# Fitting an antibody to the helical face of ribonuclease VapC

A surface that mixes oily side chains with polar ones poses a chemical problem: a binder must cover the first kind without leaving the second short of hydrogen-bond partners. This mostly helical site on ribonuclease VapC, from a Caldilineaceae bacterium, sets leucines, isoleucines and tyrosines beside glutamines and charged residues.

Target sequence: MADSRICVDTDIVVDYLQGKHDAFINAILRFDACITSITLFELESVATLTTRQTQLLYQVYLAVNTLPFDDEAARHTARIMKEHRANERQLGLNDALVAGICVAAQVPLLTRKVRSFRYVEDLQVITPEDLAEI

Starting antibody Fv: VH: EVQLVESGGNLVQPGGSLRLSCEVSGFTFSDSFMSWVRQAPGQGLEWLSIINDGDFIYYAESVKDRFTISRPDSKNTLYLQMNSLRAEDTGTYFCARIDKNGRNRKMVWGQGTTVTVSS VL: DIQMTQSPSSLSASVGDRVTITCQASQDVLNFLNWYQQKPGKAPKLLIYGASRLQTGVSSKFSGSGSGTHFTLTISSLQPEDIATYYCQQLFNIPLSFGGGTKVEIK

Here is the predicted structure of the unmutated complex.
């Protein structure tokens, strides 16, 4: 069976660590789940986790592969940031990097931050609500 | 083809030390979780430790603070440093690779290396 | 920690019999459950992954079913080469615990 990929944004992983499990669980059950190297960086930068949260994070790392920030991702990130600046639209650096990686890999992004990515036209955004209604 | 070859098993006295090695080939080592599993004679399988290519390391309580798992940069080798060995550490030690590719969580095993802790 | 309870601990069956082994998880492990065959002096061999998916090169006489907390391994027609100990393992979360094993023998 060929599995479609889905990229899980940092907010969904943080939800999982905080006991809001459904979106992440649905992603790993239904898709070949990934995170970006930016999400990996953000997760590794968390200063303090409880024992339970550490166990959940280990489950995340076991469940997903990491999409790299390569040359193609860098070019897409640069394009996305130029387009946003030219149109006076806001997109944080980390979100732009995540978007660039997902566009380069041609993988949809699962996130709650729909408004953050609304101007990235070649990125497919999926919400937890979208995933639950499938 | 995926291959995992353990070595370094030997006879040691209680309190002694031993380093096991696992040479890996046929897959991308940097994208794998690697694990050690042991089996005492006539007993079941006991999962001991896991490591990825970052800071994710975990040890079973039975070996915590005595055993150290490592995978040096740029090498296709997994190590298990075993210190303060006890008789109950006697067994066959298997190196294993865990495929973390989404829903396909497979564990592929080496042939094992035998450790005997006896006076 | 997730406990894996495997039953029976041993069984004897005749050549050609259908054999069923069960594995119970103390917590929901979804479908992250593997089955292994181990012959004396050998490393465990993967038979089934993801609860029901047959590993490449493994005979279709082996099948797995179940999800959540209850899982079964079935051998459709037992043969002498199937004498082994069979283990389940959950791969949902660390520690990646094994069942206690089921020794299968021929009468």
């Amino acid at each position: 069976m060929a599995d479609s990929r889905i990229c899980v944004d940092t907010d969904i992983v943080v939800d999982y660590l905080q006991g809001k499990h459904d979106a992440f669980i649905n992603a790993i059950l239904r898709f070949d789940a990934c995170i970006t190297s930016i999400t990996l960086f953000e997760l590794e930068s968390v200063a303090t986790l409880t024992t339970r949260q550490t166990q959940l994070l280990y489950q995340v790392y076991l469940a997903v592969n990491t999409l790299p920030f390569d040359d193609e991702a860098a070019r897409h990130t640069a394009r996305i940031m130029k387009e946003h600046r030219a149109n006076e639209r806001q997109l944080g650096l980390n979100d732009a990097l995540v978007a660039g990686i997902c566009v380069a890999a041609q993988v949809p992004l699962l996130t709650r931050k729909v408004r953050s990515f609304r101007y990235v036209e070649d990125l497919q955004v999926i919400t937890p609500e979208d995933l639950a209604e499938i | 083809e995926v291959q995992l070859v353990e070595s370094g098993g030997n006879l040691v006295q209680p309190g002694g030390s031993l380093r096991l090695s696992c040479e890996v080939s046929g897959f991308t080592f940097s994208d794998s979780f690697m694990s050690w599993v042991r089996q005492a004679p006539g007993q079941g399988l006991e999962w001991l430790s896991i490591i990825n290519d970052g800071d994710f390391i975990y040890y079973a309580e039975s070996v915590k603070d005595r055993f150290t798992i490592s995978r040096p940069d740029s090498k296709n080798t997994l190590y298990l440093q075993m210190n303060s060995l006890r008789a109950e550490d006697t067994g066959t030690y298997f190196c294993a690779r865990i495929d973390k590719n989404g829903r396909n969580r497979k564990m592929v095993w080496g042939q094992g290396t035998t450790v005997t802790v006896s006076s | 920690d997730i406990q894996m309870t495997q039953s029976p601990s041993s069984l004897s069956a005749s050549v050609g019999d259908r054999v069923t082994i069960t594995c119970q998880a103390s917590q929901d492990v979804l479908n992250f459950l593997n089955w292994y065959q181990q012959k004396p002096g050998k490393a465990p061999k993967l038979l089934i992954y993801g609860a029901s998916r047959l590993q490449t090169g493994v005979s279709s006489k082996f099948s797995g079913s179940g999800s959540g907390t209850h899982f079964t391994l079935t051998i459709s027609s037992l043969q002498p080469e199937d004498i082994a100990t069979y283990y389940c393992q959950q791969l949902f979360n660390i520690p990646l615990s094994f069942g206690g094993g089921t020794k299968v023998e021929i009468k």

Numbering is sequential along each chain. Antibody residues carry the label VH or VL, and unlabelled residues belong to the target. All structures and outcomes here are computed rather than measured, so real binding may differ. Each candidate is compared with the working design, the best one so far.

## CDR-H2 and CDR-L3 along the Tyr58 helix

Q: Is VH Tyr58Leu predicted to be affinity-enhancing, affinity-reducing or neutral?

A: Neutral. Leucine rests against the target's Tyr58, as the original CDR-H2 tyrosine does, so the ring appears dispensable. VH Phe33, VH Ile50 and VH Asn52 gain contact with that target residue, while some packing on Ile28 and Leu29 is lost. The starting antibody remains the working design.

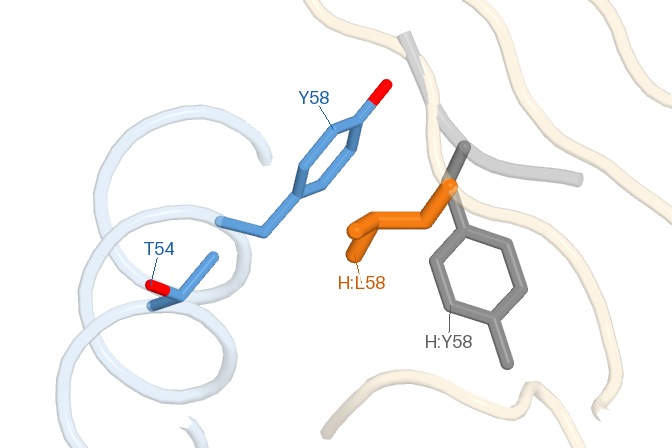
VH Tyr58Leu is shown near Thr54 and Tyr58, with the old side chain gray, the new one orange and target residues blue. In every panel, a dashed line is a polar contact in that particular model; the text goes by what most predictions agree on, which may be fewer bonds.

Q: Is VL Asn93Asp expected to compromise recognition of the target?

A: No, predicted recognition improves, and the change is kept. In CDR-L3, asparagine lies against Gln55 and Gln59 and hydrogen-bonds to the Gln55 backbone. Aspartate bonds to both glutamine side chains and still lies against Gln59. Its carboxylate is a good acceptor for their amide hydrogens, which may explain the gain.

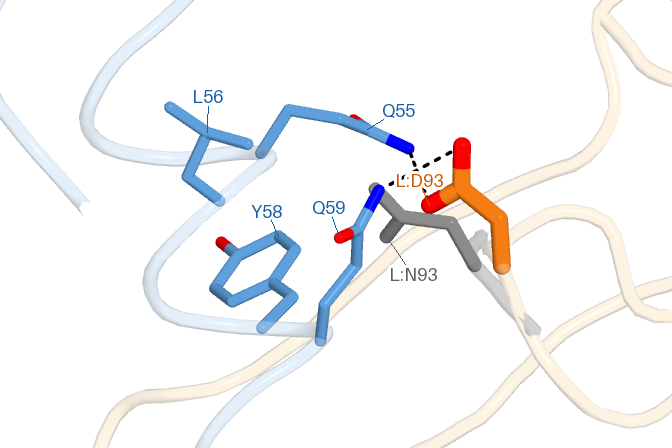
VL Asn93Asp is shown with target Gln55, Leu56, Tyr58 and Gln59.

Q: What is your verdict on VH Phe56Trp: a help, a hindrance or neither for predicted binding?

A: Neither, really, so it is not adopted. The larger CDR-H2 ring keeps Tyr58 and Tyr61 and also reaches Leu62, but VH Lys100 loses its own contact with Leu62. The extra aromatic surface seems only to redistribute the packing.

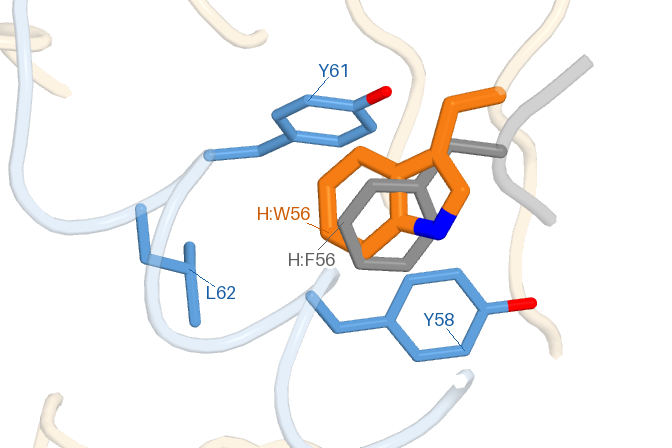
VH Phe56Trp is shown with target Tyr58, Tyr61 and Leu62.

## CDR-H3 and the first loop of each chain

Q: What does VH Gly102Phe + VL Leu30Met do to modelled binding?

A: It weakens it, and the pair is dropped. The CDR-H3 glycine only grazes Asp32, Ala63 and Asn65, whereas phenylalanine covers Ile28, Leu29 and Ala63 and forms a main-chain hydrogen bond with Leu62. In CDR-L1, leucine's contact with Ile25, Ile28 and Leu29 dwindles to methionine brushing Leu29. The antibody shifts, and VH Lys100 and VH Arg103 lose their bonds to the target backbone. These losses may outweigh the new packing, though neither change can be blamed alone.

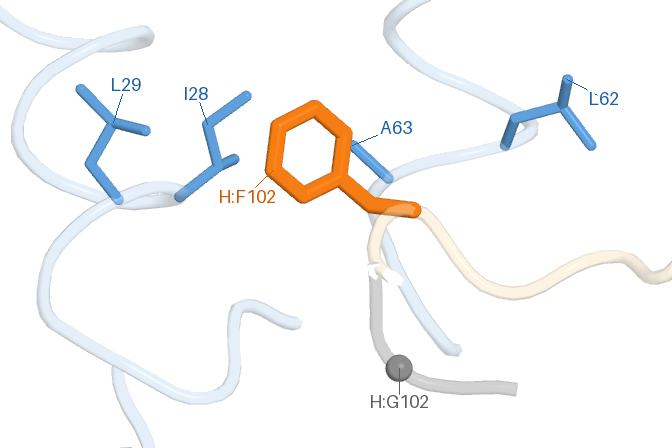
VH Gly102Phe is shown with target Ile28, Leu29, Leu62 and Ala63, with the old binder laid onto the new pose.

Q: What impact does VH Phe33Trp + VH Arg103Lys have on computed binding strength?

A: It is essentially unaffected, and the working design stands. Either ring in CDR-H1 contacts Tyr61 and Leu62. In CDR-H3, lysine preserves arginine's hydrogen bond to the Leu29 backbone but lacks its salt bridge with Asp3, suggesting that the bridge is dispensable, at least in this pairing.

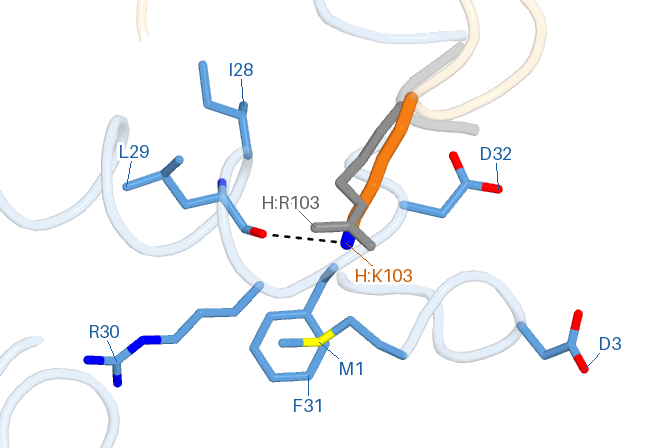
VH Arg103Lys is shown with target Asp3 and the stretch from Ile28 to Asp32.

## The VH loops around Tyr58, Tyr61 and Leu62

Q: Claim: VH Phe56Met is predicted to bind better than the working design. Agree or disagree?

A: Agree, and the change is carried forward. Methionine retains phenylalanine's contacts with Tyr58 and Tyr61, adds Thr54 and Leu57, and bonds to Tyr58 through its backbone. VH Phe33, VH Ile50 and VH Asn52 also engage Tyr58, although VL Asp93 loses its bond to Gln55. A flexible nonpolar chain probably follows this helix more closely than either the phenylalanine or the tryptophan ring.

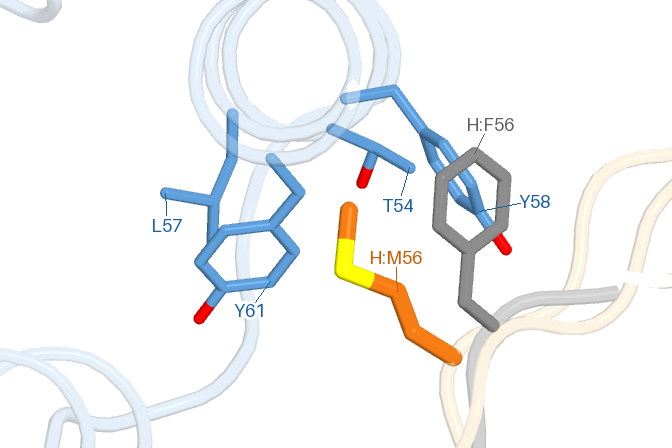
VH Phe56Met is shown with target Thr54, Leu57, Tyr58 and Tyr61.

Q: Is VH Phe33Met + VH Lys100Ala modelled as affinity-enhancing, affinity-reducing or neutral?

A: Strongly affinity-reducing in the prediction, so neither change stays. Methionine keeps the ring's contacts with Tyr58 and Leu62 but misses Tyr61. Alanine still touches Leu62, yet has no amino group to replace lysine's hydrogen bonds to the backbone of Tyr61 and Val64. VH Ile98 also leaves Leu62, and VL Asp1 loses its bond to Gln55. The missing ring and the missing amino group are both plausible causes.

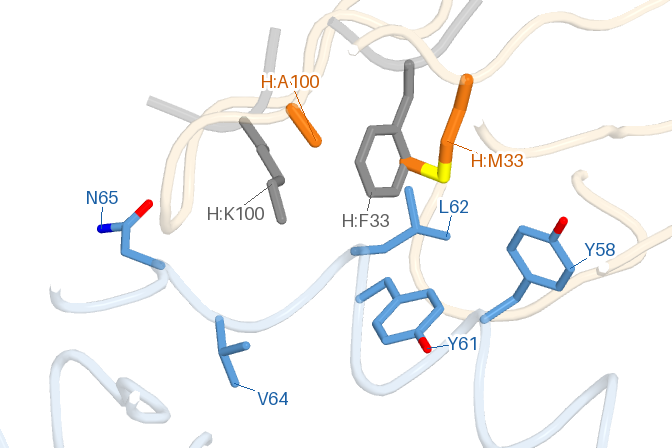
VH Phe33Met + VH Lys100Ala is shown with target Tyr58, Tyr61, Leu62, Val64 and Asn65.

Q: Does VH Asn52Met compromise predicted recognition?

A: No, it is about the same, and asparagine stays. This CDR-H2 asparagine lies against Tyr58 and bonds to it through its own backbone. Methionine meets Tyr61 and Leu62 instead, and the antibody repositions. VH Phe33 and VH Ile50 lose tyrosine contacts, perhaps offset by new CDR-H3 backbone bonds to Asn65 and Asp32.

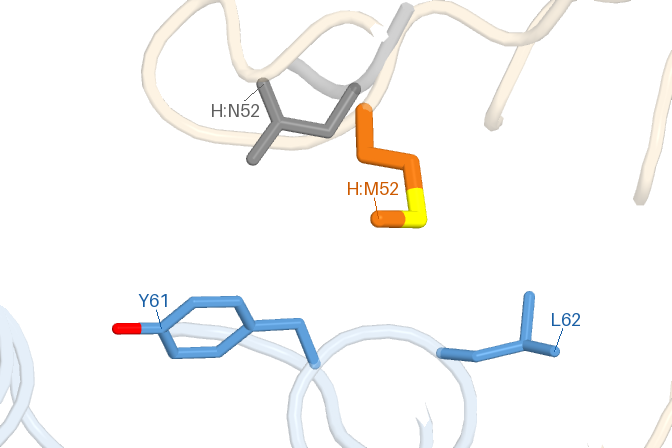
VH Asn52Met is shown with target Tyr61 and Leu62, with the old binder laid onto the new pose.

## The flanks near Leu40 and Leu29

Q: Is VH Gly54Leu + VL Asn31Phe a help, a hindrance or neither for expected binding?

A: A help, and both changes join the working design. Neither original residue touches the target consistently. The CDR-H2 leucine now reaches Leu40, Glu44 and Tyr61, the CDR-L1 phenylalanine covers Leu29, and neighbouring VL Leu30 gains Ile25. Burying more nonpolar surface is the likely benefit, but each change's share is unknown.

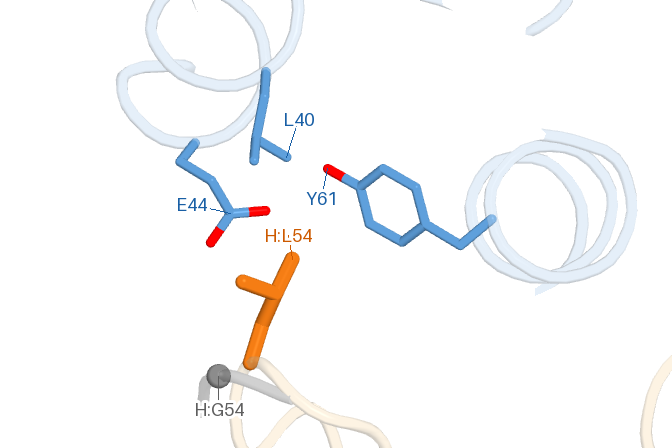
VH Gly54Leu is shown with target Leu40, Glu44 and Tyr61.

Q: What does VL Leu30Tyr do to predicted binding?

A: Nothing notable, so leucine remains. Tyrosine holds Ile25 and Leu29 but gives up Ile28, while VH Arg103 gains packing against Leu29. This aliphatic patch seems to accept a ring without rewarding it.

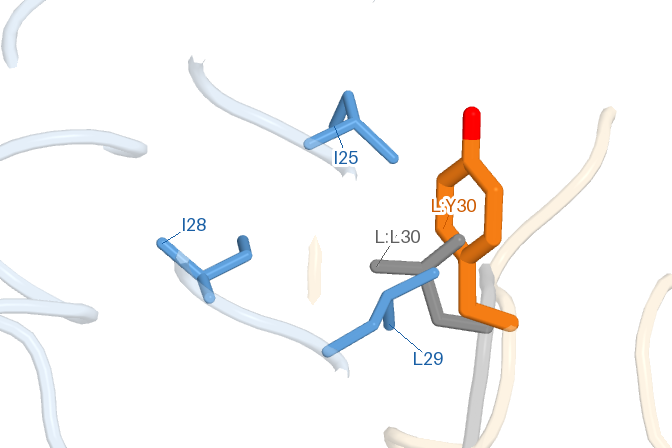
VL Leu30Tyr is shown with target Ile25, Ile28 and Leu29.

## Around Tyr58 and the Ile28 patch

Q: What impact does VL Pro95His have on modelled binding strength?

A: It decreases, and proline is retained. The CDR-L3 proline only skims Gln55, whereas histidine presses against Tyr58. The antibody moves, with CDR-H2 gaining Asn65 and Thr66, while VH Phe33 loses both target tyrosines and VH Ile50 loses Tyr58. Proline may matter by restraining the loop's shape, despite having so little direct contact.

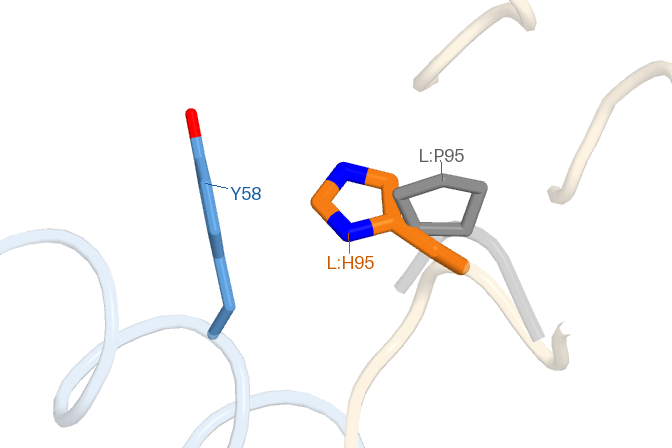
VL Pro95His is shown with target Tyr58, with the old binder laid onto the new pose.

Q: Claim: VL Phe31Tyr is expected to bind better than the working design. Agree or disagree?

A: Disagree; it is about equal and is not kept. Both rings cover Leu29, and tyrosine adds a hydrogen bond to the Ile28 backbone. That bond may only repay the cost of taking the polar groups out of water.

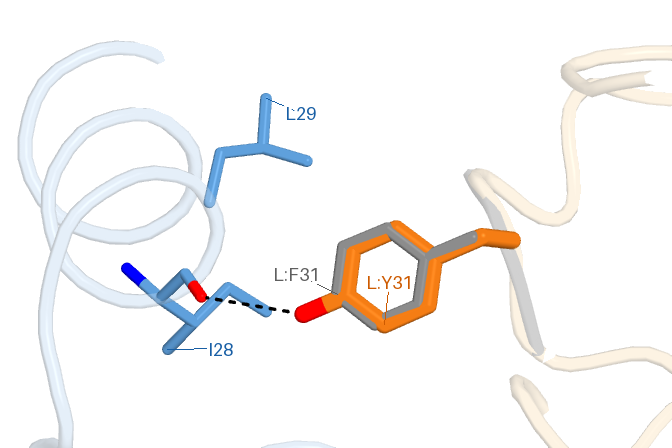
VL Phe31Tyr is shown with target Ile28 and Leu29.

Q: Is VH Asn52Tyr computed to be affinity-enhancing, affinity-reducing or neutral?

A: Predicted affinity falls sharply, and the candidate is discarded. Tyrosine loses asparagine's packing and backbone bond with Tyr58 and finds no stable partner. VH Phe33 and VH Ile50 leave Tyr58, and VH Leu54 leaves Glu44. The tolerated methionine also disrupts packing on Tyr58, so the difference may be that a bulky, rigid ring cannot settle into an alternative fit.

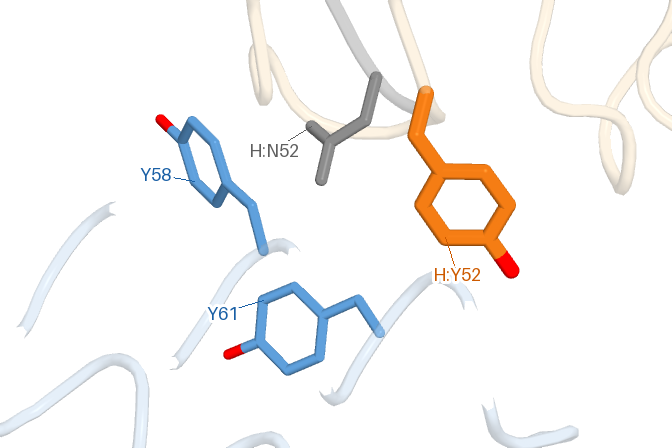
VH Asn52Tyr is shown with target Tyr58 and Tyr61.

## CDR-L3 and CDR-H3 from Arg52 to Leu62

Q: Does VL Phe92His compromise modelled recognition?

A: Yes, it does, and phenylalanine stays. Its ring spans Ile25 and Gln59, on separate helices, while histidine reaches only Gln59. The smaller, more polar ring is probably a poorer partner for the isoleucine.

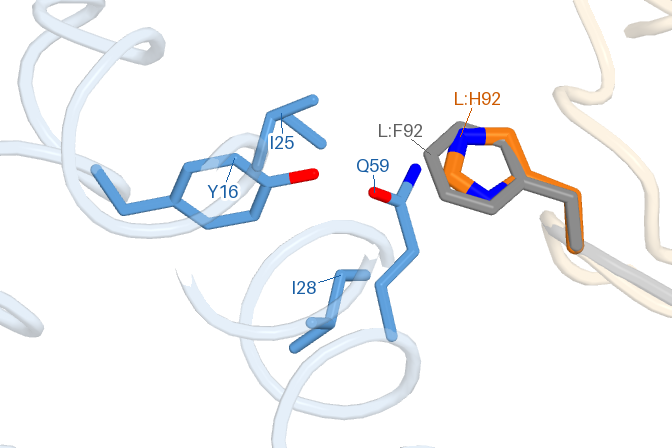
VL Phe92His is shown with target Tyr16, Ile25, Ile28 and Gln59.

Q: What is your verdict on VL Asp93Glu: a help, a hindrance or neither for predicted binding?

A: A hindrance, so aspartate remains. In the working design, aspartate now forms a salt bridge with Arg52, besides touching and hydrogen-bonding to Gln59. Glutamate does all the same things, so the contacts do not explain the decline. Its extra methylene might make that geometry costlier to hold.

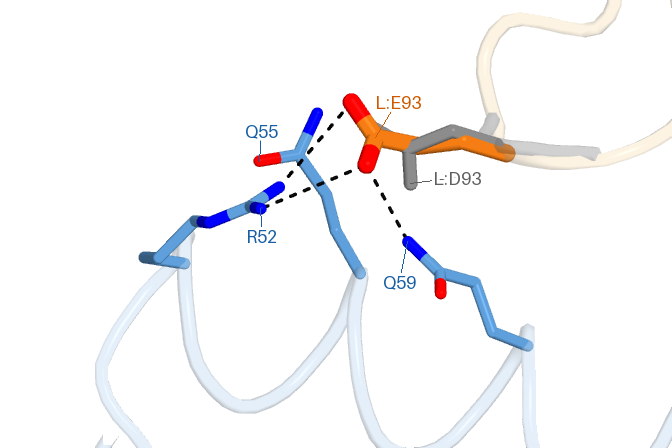
VL Asp93Glu is shown with target Arg52, Gln55 and Gln59.

Q: What does VH Arg105Ile do to computed binding?

A: It holds steady, and the working design is unchanged. Both CDR-H3 side chains lean on Leu62, suggesting that arginine serves here through its hydrocarbon stem more than its charge. New hydrogen bonds to Asn65 from VH Asn101 and the VH Gly102 backbone bring no evident advantage.

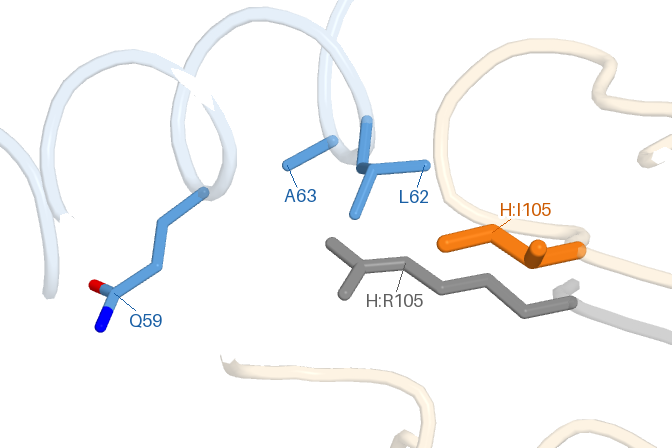
VH Arg105Ile is shown with target Gln59, Leu62 and Ala63.

Q: What impact does VL Ile94Val have on expected binding strength?

A: It is about unchanged, and isoleucine stays. Valine keeps the packing against Gln55 and Tyr58, as well as the bond from its own backbone to Gln55. VH Tyr58 also gains contact with target Tyr58. Isoleucine's additional carbon appears unnecessary.

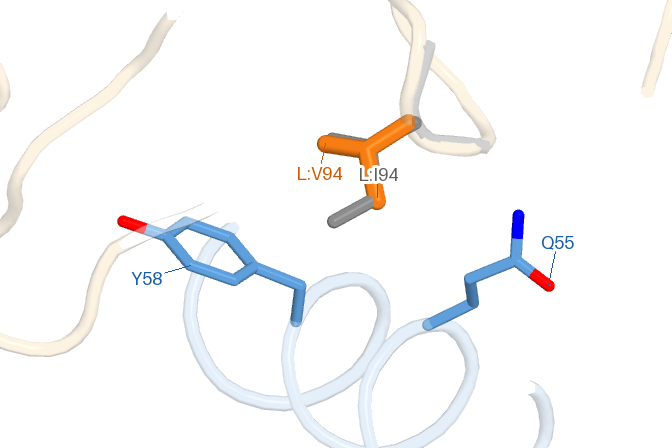
VL Ile94Val is shown with target Gln55 and Tyr58.

## The whole interface

The best design overall carries VH Gly54Leu + VH Phe56Met + VL Asn31Phe + VL Asn93Asp. It is predicted to bind far better than the starting antibody, and its interface is modelled with confidence.

Final sequence: VH: EVQLVESGGNLVQPGGSLRLSCEVSGFTFSDSFMSWVRQAPGQGLEWLSIINDLDMIYYAESVKDRFTISRPDSKNTLYLQMNSLRAEDTGTYFCARIDKNGRNRKMVWGQGTTVTVSS VL: DIQMTQSPSSLSASVGDRVTITCQASQDVLFFLNWYQQKPGKAPKLLIYGASRLQTGVSSKFSGSGSGTHFTLTISSLQPEDIATYYCQQLFDIPLSFGGGTKVEIK

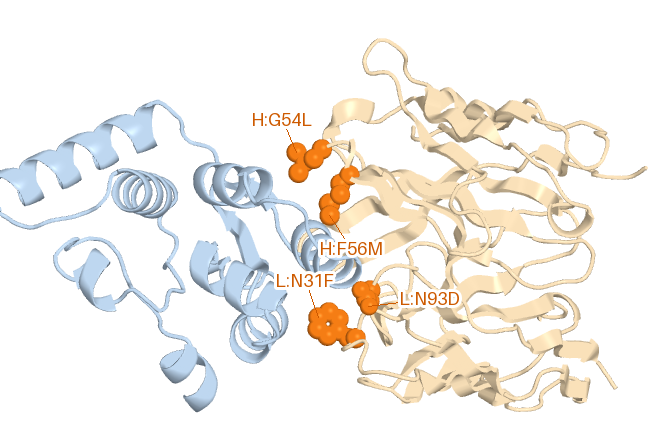
The final complex is shown with the target pale blue, the antibody pale orange and the side chains that differ from the start as orange spheres.

The predictions favor a nonpolar cover over target Tyr58, Tyr61 and Leu62, with an aromatic ring at VH 33, flexible methionine at VH 56, and asparagine or methionine at VH 52. They also favor extending that cover with VH Leu54 and VL Phe31, which are introduced together. Near Ile25, phenylalanine suits VL 92, and leucine or tyrosine suits VL 30.

For the polar contacts, they favor a short acidic side chain at VL 93, facing Arg52 and Gln59. Lysine at VH 100, bonded to the target backbone, seems worth keeping, although that evidence comes from a paired change. VH 58, VH 105 and VL 94 each tolerate an aliphatic substitute.

The predictions argue against tyrosine at VH 52, histidine at VL 92 or VL 95, and glutamate at VL 93, as well as the pairs VH Phe33Met + VH Lys100Ala and VH Gly102Phe + VL Leu30Met. New contacts on this target appear most useful when they preserve the antibody's placement and its packing around the two tyrosines.